Side-chain substitutions in an antibody Fv against an aminomethyltransferase C-terminal domain-containing protein

The starting design is an antibody Fv whose heavy chain (HC) and light chain (LC) sit against two loops and the adjoining strands of a bacterial aminomethyltransferase C-terminal domain-containing protein. All structures and binding outcomes here come from calculation, and none has been measured.

Target sequence: MLRKIRDEGPSRKLAAFSMIGRGIPRHGYVISDGQNAIGEVSSGGPSPTLDMNIGMGYVPIEYSTLGSTIFIEIRGRPVEAKVTTLPFYTRRRNA

Starting design: VH: EVQLVQSGAEVKKPGESLKISCKGSGYNLAKRQLSWVRQMPGKGLEWMGFIWMSVGSPNYAPSFQGQVTISADKSISTAYLQWSSLKASDTAMYYCARAIFRGRQYSLDSWGQGTLVTVSS VL: DIQMTQSPSSLSASVGDRVTITCRASQSVSSSLAWYQQKPGKAPKLLIYAASNLESGVPSRFSGSGSGTDFTLTISSLQPEDFATYYCQQSWDYPWTFGQGTKVEIK

The two are predicted to dock like this:
């Protein structure tokens, strides 16, 4: 089964996050705890509605607790992000 | 005791290929970030680029982009620096160094012993 | 690229002297600045991280200060074993860059 990937590690979860530091998360950027790589950004970009930069990526479940700190590695710098809920936006019907 | 152990010194001729290595001894570097640093004879330190071992996509300083290849084999905790065609100007000491995260930033806290590469006719 | 400029390029001093080396960044690097010592024939050794934090095992006569663009490494009382070349290095933005080095010679 050449295509089958065996993963005996910890369970992984899709985590949403918002950027605290300056920078835009992009597909393929490393997600880290600073010291170790823990995942990669699957999608991300600016959210004009929320006036913040947001993203998603798979991480081990212990890194997916709401409000916890993760880092997006942007141009050699670990840029702080916070794990948050989905969806990222507020209802447009209030406008 | 954790150490970065580099492959031995190399004497080469222009046009030859070369791949040198940096291996974590005493612990697994599979998820860590490693840098390569060049020091030409009598000159200062030059950061060449880094790699997150588990990701395998290196990042290069602009002056080294296209000049060398940085790669890794995380299964054996080893990073590589590679030339497809050496030039005399590649004569230098090459260090690998581990980045450590403290104070929300990186510094290079552990260095290999260096690999001297001499390229001469 | 962020250019790191050290001053002086070299100096000679007597044992017991206070030695000051400066490092200037071409743009702010906040506190993402490290200092390294390199003795002849040896790999560099980390002295100071995050501009002012002393690395474990480094003598207390070494200290670092500064933020933004201007940084200083101070050796409060120079010792014979401090003969070396010193480098600053920023890790604020890609590519990471070193200063050109400062060679310290003991009279």
């Amino acid at each position: 089964m050449l295509r089958k990937i065996r993963d005996e590690g910890p369970s992984r979860k899709l985590a949403a996050f918002s950027m605290i530091g300056r920078g835009i998360p992009r597909h393929g950027y490393v997600i880290s705890d600073g010291q170790n790589a823990i995942g990669e950004v699957s999608s991300g970009g600016p959210s004009p509605t929320l006036d913040m930069n947001i993203g998603m990526g798979y991480v081990p479940i212990e890194y997916s607790t709401l409000g916890s700190t993760i880092f997006i590695e942007i141009r050699g710098r670990p840029v702080e992000a916070k794990v948050t809920t989905l969806p990222f936006y507020t209802r447009r019907r209030n406008a | 005791e954790v150490q970065l152990v580099q492959s031995g010194a190399e004497v080469k001729k222009p046009g030859e290929s070369l791949k040198i290595s940096c291996k974590g001894s005493g612990y697994n570097l599979a998820k860590r970030q490693l840098s390569w640093v060049r020091q030409m004879p009598g000159k200062g330190l030059e950061w060449m680029g880094f790699i997150w071992m588990s990701v395998g996509s290196p990042n290069y300083a602009p002056s080294f982009q296209g000049q060398v290849t940085i790669s890794a084999d995380k299964s054996i905790s080893t990073a590589y620096l590679q030339w497809s065609s050496l030039k005399a100007s590649d004569t230098a000491m090459y260090y690998c160094a581990r980045a450590i995260f403290r104070g929300r930033q990186y510094s290079l806290d552990s260095w290999g012993q260096g690999t001297l590469v001499t390229v001469s006719s | 690229d962020i250019q790191m400029t050290q001053s002086p390029s070299s100096l000679s001093a007597s044992v017991g002297d206070r030695v000051t080396i400066t490092c200037r960044a071409s743009q702010s690097v906040s506190s993402s600045l490290a200092w390294y010592q390199q003795k002849p024939g040896k790999a560099p050794k980390l002295l100071i991280y995050a501009a002012s934090n002393l690395e474990s095992g480094v003598p207390s006569r070494f200290s670092g200060s500064g933020s933004g663009t201007d940084f200083t490494l101070t050796i409060s009382s120079l010792q014979p074993e401090d003969f070396a070349t010193y480098y600053c290095q920023q890790s604020w933005d890609y590519p990471w860059t070193f200063g050109q080095g400062t060679k310290v010679e003991i009279k």

Numbering runs sequentially along each chain rather than following an antibody scheme. Binder residues carry the prefix HC or LC, and unprefixed residues belong to the target.

The heavy chain covers the loop from Asp33 to Ala37. HC Lys31 pairs backbones with Ala37, HC Arg32 hydrogen-bonds to the Gln35 backbone, and HC Trp52 and HC Val55 lie against Val30. From CDR-H3, HC Phe101 and HC Tyr106 rest on Gly34 and Pro78, while HC Arg104 forms a salt bridge with Glu80. CDR-L3 meets the other loop, where LC Asp93 and LC Tyr94 engage Arg75, LC Trp96 covers Gly76, and LC Trp92 lies along the neighboring Arg77.

Each variant makes one substitution in the current lead, the best design so far, and is compared with it.

1. Changing LC tyrosine 94 to lysine leaves predicted binding about the same. The tyrosine residue lies against Arg75 and hydrogen-bonds to it through the main chain. Lysine instead touches Gly76 and bonds to its backbone, while HC Tyr106 loses its packing against Glu73. The new contacts may roughly offset the old, and the starting design remains the lead.

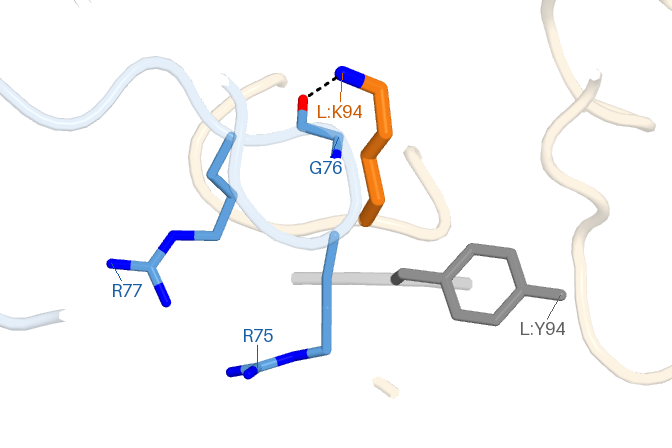
LC tyrosine 94 to lysine beside Arg75, Gly76 and Arg77, with the old side chain in gray, the new one in orange and target residues in blue. The close-ups each come from a single predicted structure, whose polar contacts are dashed; the discussion ignores those that don't recur across predictions.

2. HC valine 55 to serine is strongly disfavored by the calculation. Valine, in CDR-H2, makes a hydrophobic contact with Val30 on a target strand. With the smaller, polar serine, the Fv cannot be placed reliably on the target, so its new contacts are unknown. A nonpolar side chain probably suits this spot, and valine stays.

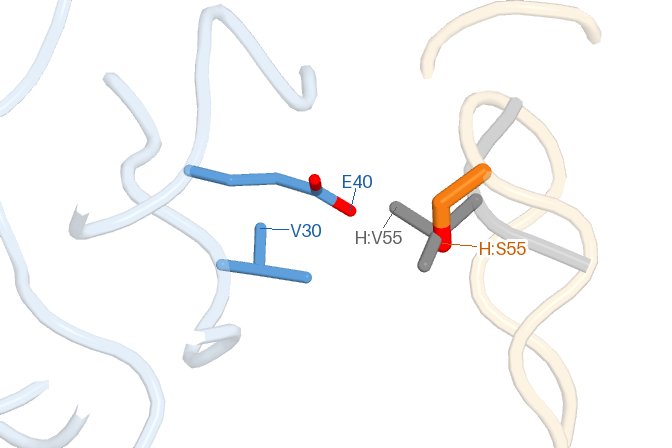
HC valine 55 to serine near Val30 and Glu40, with the variant overlaid on the lead's pose.

3. With LC serine 32 changed to tyrosine, the Fv is expected to be a stronger binder. The short serine in CDR-L1 has no consistent contact with the target, whereas tyrosine reaches Arg77. LC Trp92 also gains a main-chain hydrogen bond to that residue. Aromatic rings pack well against arginine's long chain and flat, charged tip, which plausibly explains the gain. This variant becomes the current lead.

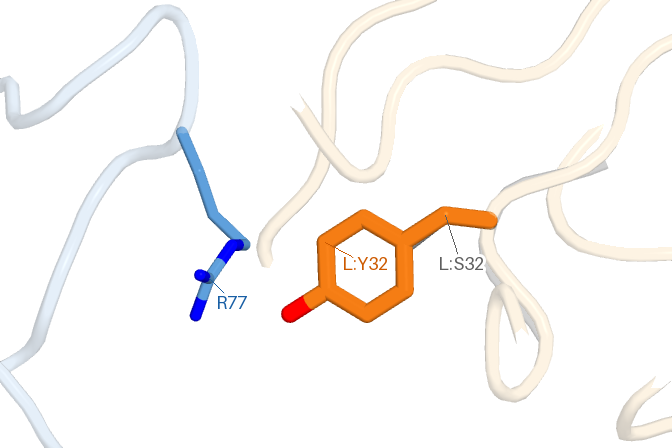
LC serine 32 to tyrosine, shown with Arg77.

4. Substituting LC tryptophan 92 to tyrosine has no clear effect on predicted binding. Both rings lie against Arg77, and the hydrogen bond from the binder's backbone persists. The smaller ring appears to supply enough surface, but it offers no advantage, so the lead keeps tryptophan.

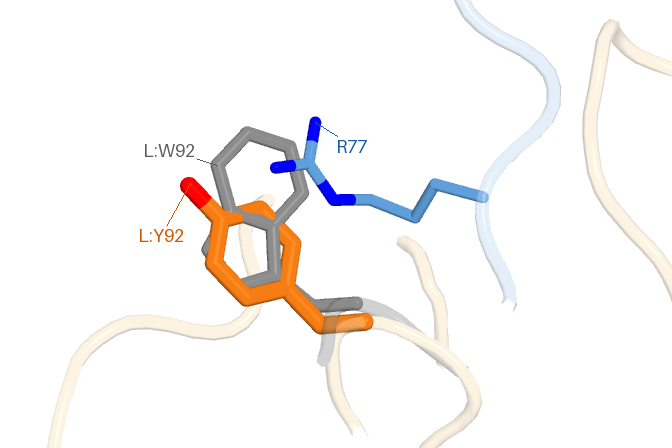
LC tryptophan 92 to tyrosine next to Arg77.

5. HC glutamine 105 to asparagine is predicted to destabilize the complex. Glutamine only grazes Pro78, and asparagine, one methylene shorter, makes no lasting target contact. So small a loss hardly explains the result, and an effect on the shape of CDR-H3 is possible. Glutamine is retained.

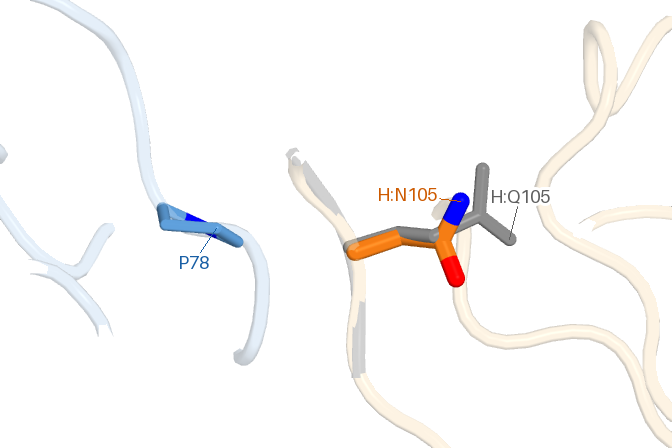
HC glutamine 105 to asparagine, shown with Pro78.

6. The calculation is indifferent to HC lysine 31 to asparagine. Either residue rests against Asn36 and forms a backbone-to-backbone hydrogen bond with Ala37, an interaction that needs no particular side chain. LC Asp93 gains some packing against Arg75, without evident benefit. The lead is unchanged.

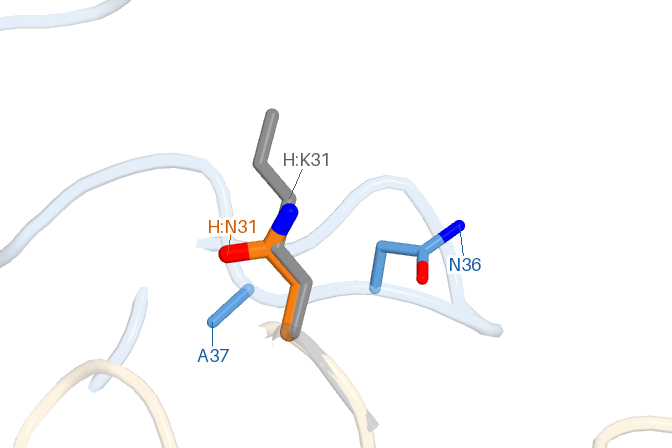
HC lysine 31 to asparagine beside Asn36 and Ala37.

7. Predicted binding holds level when HC proline 58 is changed to isoleucine. Neither residue maintains contact with the target from this part of CDR-H2. Elsewhere, the HC Ala99 backbone gains a hydrogen bond to Gln35, HC Arg32 loses its bond to the Gln35 backbone, and HC Val55 slips off Val30. These shifts bring no net gain, and proline stays.

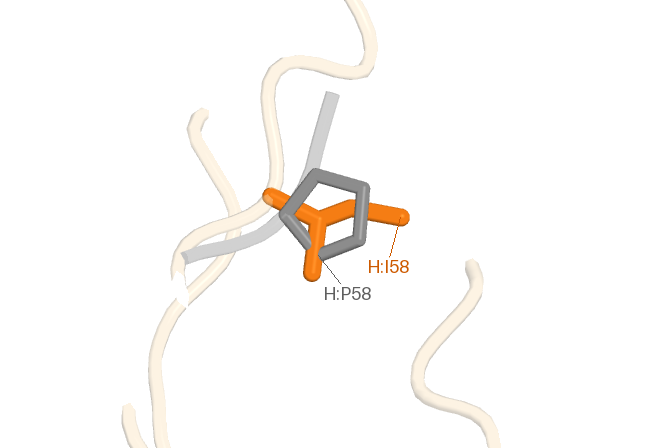
HC proline 58 to isoleucine, with no target residue near enough to be drawn.

8. Changing HC tryptophan 52 to glutamine is expected to give a much weaker binder. The broad indole ring spans Val30, Asn36, Ala37 and Glu73, linking a target loop to the strands beside it. The glutamine variant yields no dependable model of the complex. A narrow, flexible amide probably cannot replace that much flat surface, and tryptophan is kept.

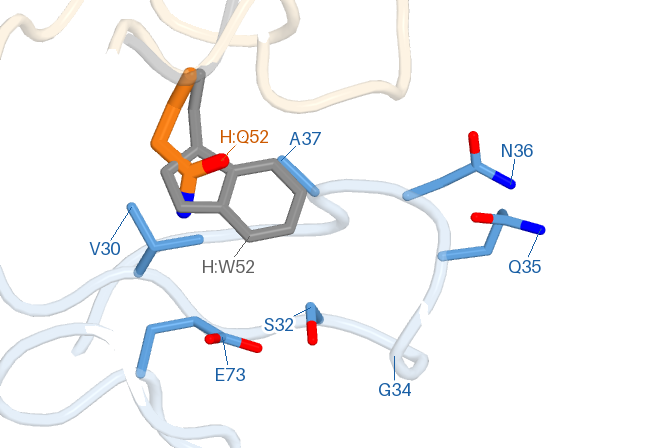
HC tryptophan 52 to glutamine, superimposed on the lead's pose, among target residues including Val30, Asn36, Ala37 and Glu73.

9. HC isoleucine 100 to asparagine is favored by the calculation. Isoleucine merely brushes Gln35 and has no polar group on its side chain, whereas asparagine forms a hydrogen bond with it. Giving this polar loop residue a matching partner is the likely benefit. The gain comes even though LC Tyr94 loses its backbone-to-backbone bond with Arg75. Asparagine is carried forward in the new lead.

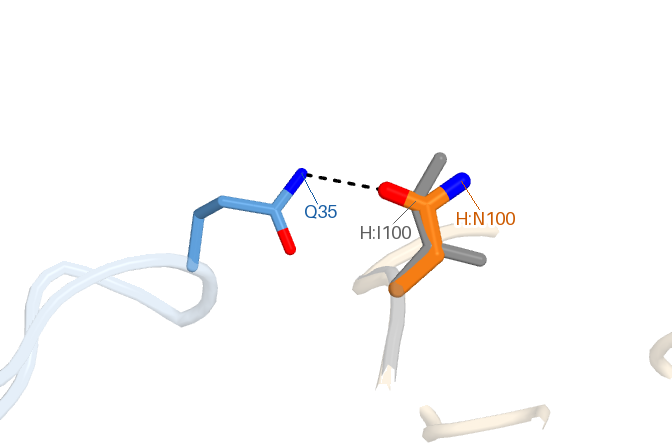
HC isoleucine 100 to asparagine next to Gln35.

10. HC lysine 31 to asparagine, now made alongside HC Asn100, again leaves the predicted stability of the complex essentially unaltered. Packing against Asn36 and the main-chain bond to Ala37 both survive. The new asparagine in CDR-H3 has apparently not changed what this position needs, and lysine remains.

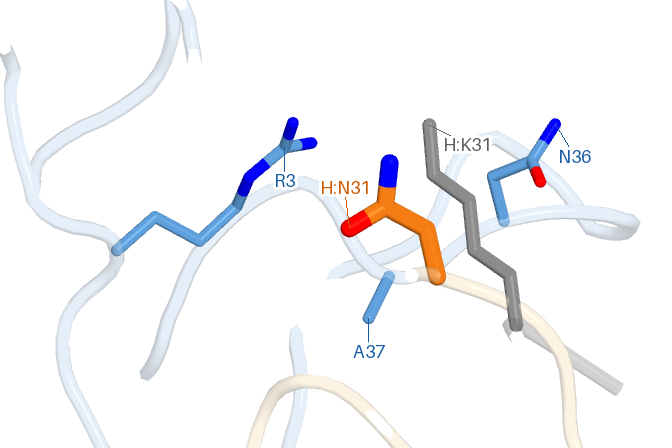
HC lysine 31 to asparagine, shown with Arg3, Asn36 and Ala37.

11. Changing LC tyrosine 94 to isoleucine is predicted to stabilize the complex. In the current lead, tyrosine touches Arg75 and Gly76, bonding to the former through its own main chain and also to the backbone of the latter. Isoleucine gives up the Gly76 contacts but keeps those with Arg75 and restores the backbone-to-backbone bond there. HC Phe50 now packs against Gly76. A compact, branched side chain may let this loop seat more closely than either bulky tyrosine or long, charged lysine allows. The variant takes over as the lead.

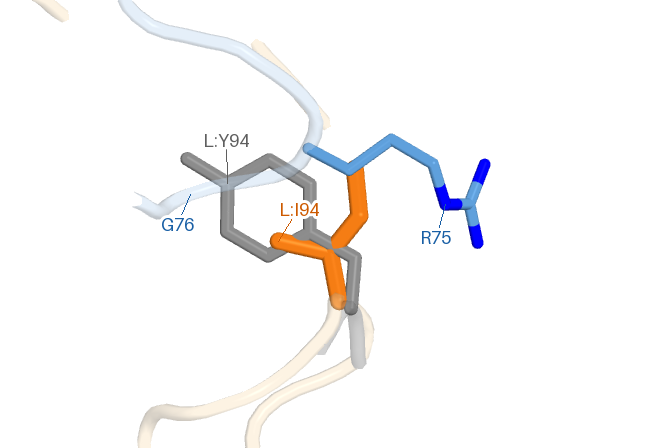
LC tyrosine 94 to isoleucine beside Arg75 and Gly76.

12. LC tyrosine 32 to histidine is neither favored nor disfavored by the calculation. Histidine lies against Arg77 as tyrosine does. Taken with the earlier result for serine, this suggests that a ring able to reach the arginine matters more than the tyrosine hydroxyl. The lead retains tyrosine.

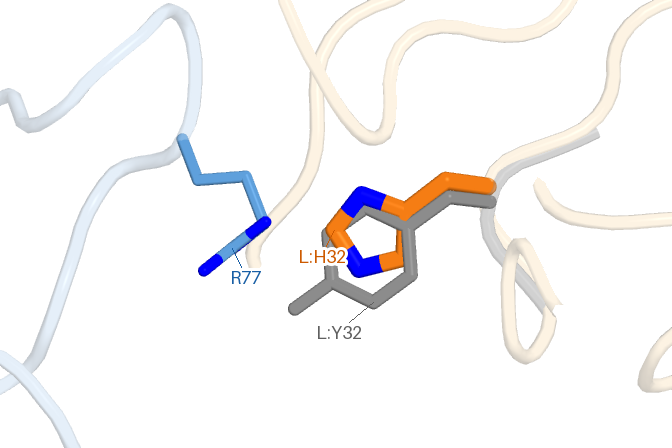
LC tyrosine 32 to histidine, shown with Arg77.

13. In the lead carrying LC Ile94, HC lysine 31 to asparagine is once more expected to bind about equally well. The contacts with Asn36 and Ala37 are preserved. Agreement across these backgrounds suggests that the lysine's charge contributes little, although asparagine gives no reason to replace it.

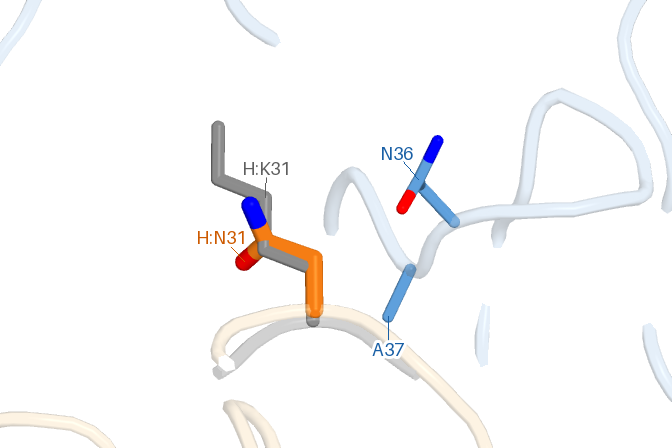
HC lysine 31 to asparagine next to Asn36 and Ala37.

14. The variant changing HC phenylalanine 101 to leucine is expected to be a weaker binder. Phenylalanine packs against Gly34, Gln35, Phe71 and Pro78. Leucine keeps Gly34, Pro78 and the main-chain bond to Gln35, but no longer packs against Gln35 or Phe71, and HC Tyr106 loses its packing on Gly34. Hydrophobicity alone seems insufficient where a ring can span both loop and strand. Phenylalanine stays.

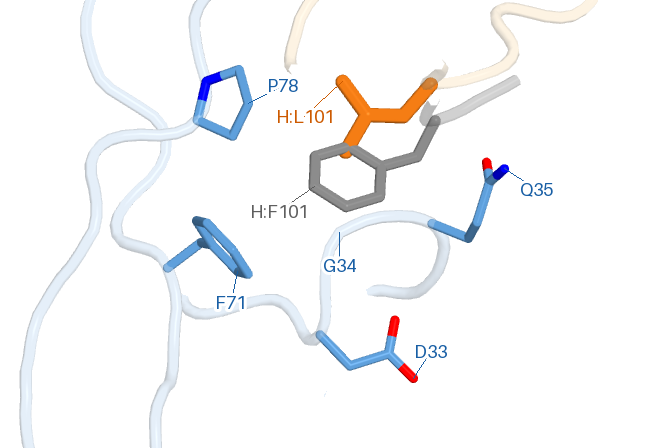
HC phenylalanine 101 to leucine among Asp33, Gly34, Gln35, Phe71 and Pro78.

15. HC arginine 104 to asparagine makes little difference to the predicted affinity. Arginine rests against Phe71 and forms a salt bridge with Glu80, and asparagine preserves only the Phe71 contact. The charge pair may be worth little because water competes for both partners. The substitution is not adopted.

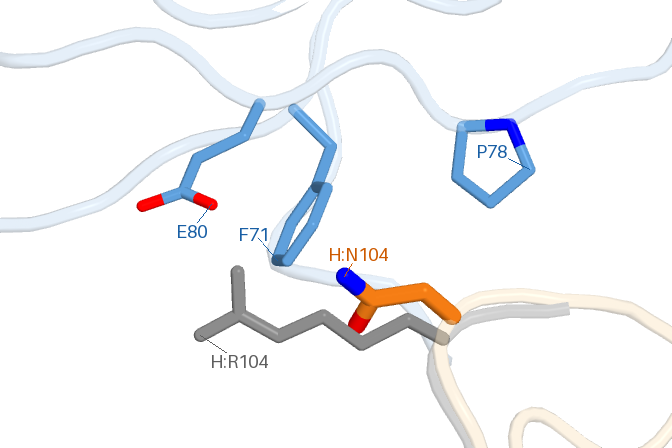
HC arginine 104 to asparagine near Phe71, Pro78 and Glu80.

16. Changing HC arginine 104 to phenylalanine is likewise predicted to be neutral. The ring touches Phe71, the salt bridge disappears, and HC Val55 loses a contact it has in the lead with Glu40. Charged, polar and aromatic residues thus fare alike here, perhaps because each reaches Phe71. Arginine remains in the lead.

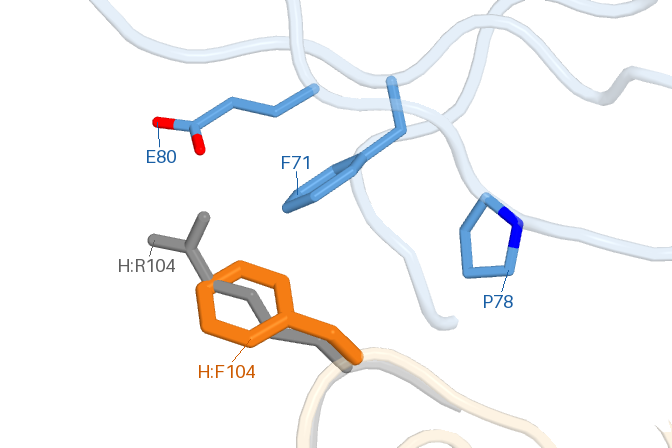
HC arginine 104 to phenylalanine, shown with Phe71, Pro78 and Glu80.

17. LC tryptophan 96 to tyrosine is predicted to destabilize the complex severely. Tyrosine still covers Gly76 and adds a hydrogen bond to its backbone, while LC Ile94 loses its backbone-to-backbone bond with Arg75. That bond was also lost in the favored HC Asn100 variant, so the contacts do not account for so large a penalty. The bigger indole may fill the space over the glycine better or support CDR-L3. Tryptophan is kept.

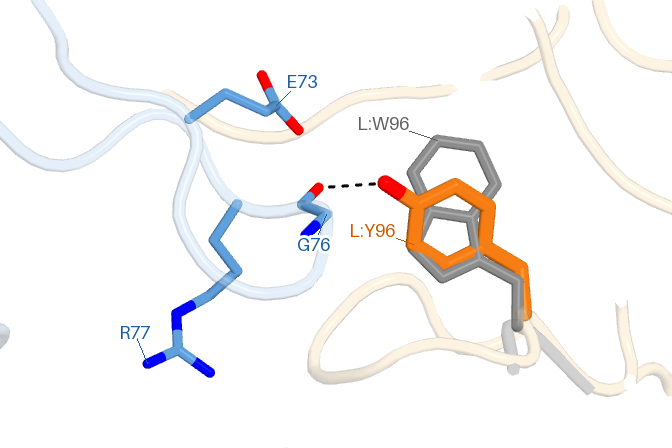
LC tryptophan 96 to tyrosine beside Glu73, Gly76 and Arg77.

18. Shortening LC isoleucine 94 to valine gives a comparable predicted affinity. Valine preserves both the packing and the main-chain hydrogen bonding with Arg75. The two residues branch close to the backbone, consistent with that compact shape mattering more than isoleucine's extra carbon. The lead keeps isoleucine.

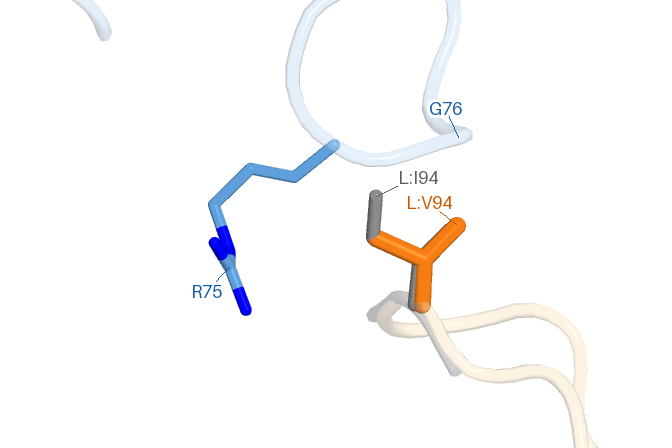
LC isoleucine 94 to valine next to Arg75 and Gly76.

The best design overall is variant 11, which combines LC serine 32 to tyrosine, HC isoleucine 100 to asparagine and LC tyrosine 94 to isoleucine. It is expected to be a much stronger binder than the starting design, and its interface is modelled with confidence.

Final design: VH: EVQLVQSGAEVKKPGESLKISCKGSGYNLAKRQLSWVRQMPGKGLEWMGFIWMSVGSPNYAPSFQGQVTISADKSISTAYLQWSSLKASDTAMYYCARANFRGRQYSLDSWGQGTLVTVSS VL: DIQMTQSPSSLSASVGDRVTITCRASQSVSSYLAWYQQKPGKAPKLLIYAASNLESGVPSRFSGSGSGTDFTLTISSLQPEDFATYYCQQSWDIPWTFGQGTKVEIK

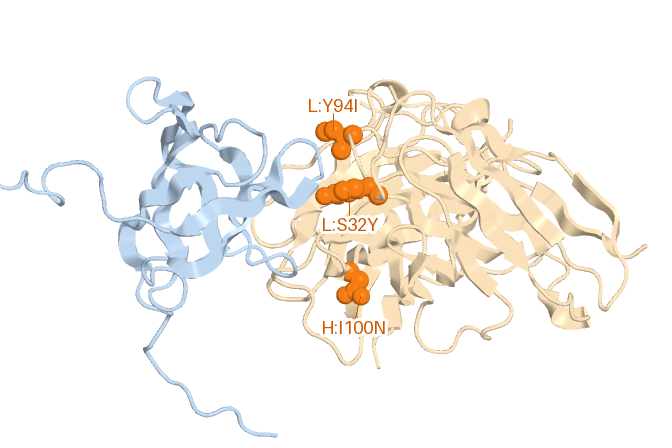
The whole final complex, with the target in pale blue, the binder in pale orange and the side chains that differ from the start as orange spheres.

Against this target, the predictions favor broad aromatic side chains over the two loops and their flanking strands: tryptophan at HC 52 across Val30 and Asn36, phenylalanine at HC 101 between Gly34 and Phe71, and tryptophan at LC 96 over Gly76. They also favor nonpolar valine at HC 55 beside Val30, a hydrogen-bonding amide at HC 100 for Gln35, and glutamine at HC 105. Arg75 is best served by isoleucine or valine at LC 94, and Arg77 by rings at LC 32 and LC 92, where more than one kind will do. HC Tyr106 and LC Asp93 also contact the target in the final model, but are never varied.

HC 31, HC 58 and HC 104 tolerate the substitutions tried, even at the cost of the Glu80 salt bridge. The calculations argue against shrinking the aromatics at HC 52, HC 101 and LC 96, putting a small polar residue at HC 55, or shortening HC 105. An added hydrogen bond is no guarantee of a predicted gain, particularly when it comes with the loss of a well-fitted ring.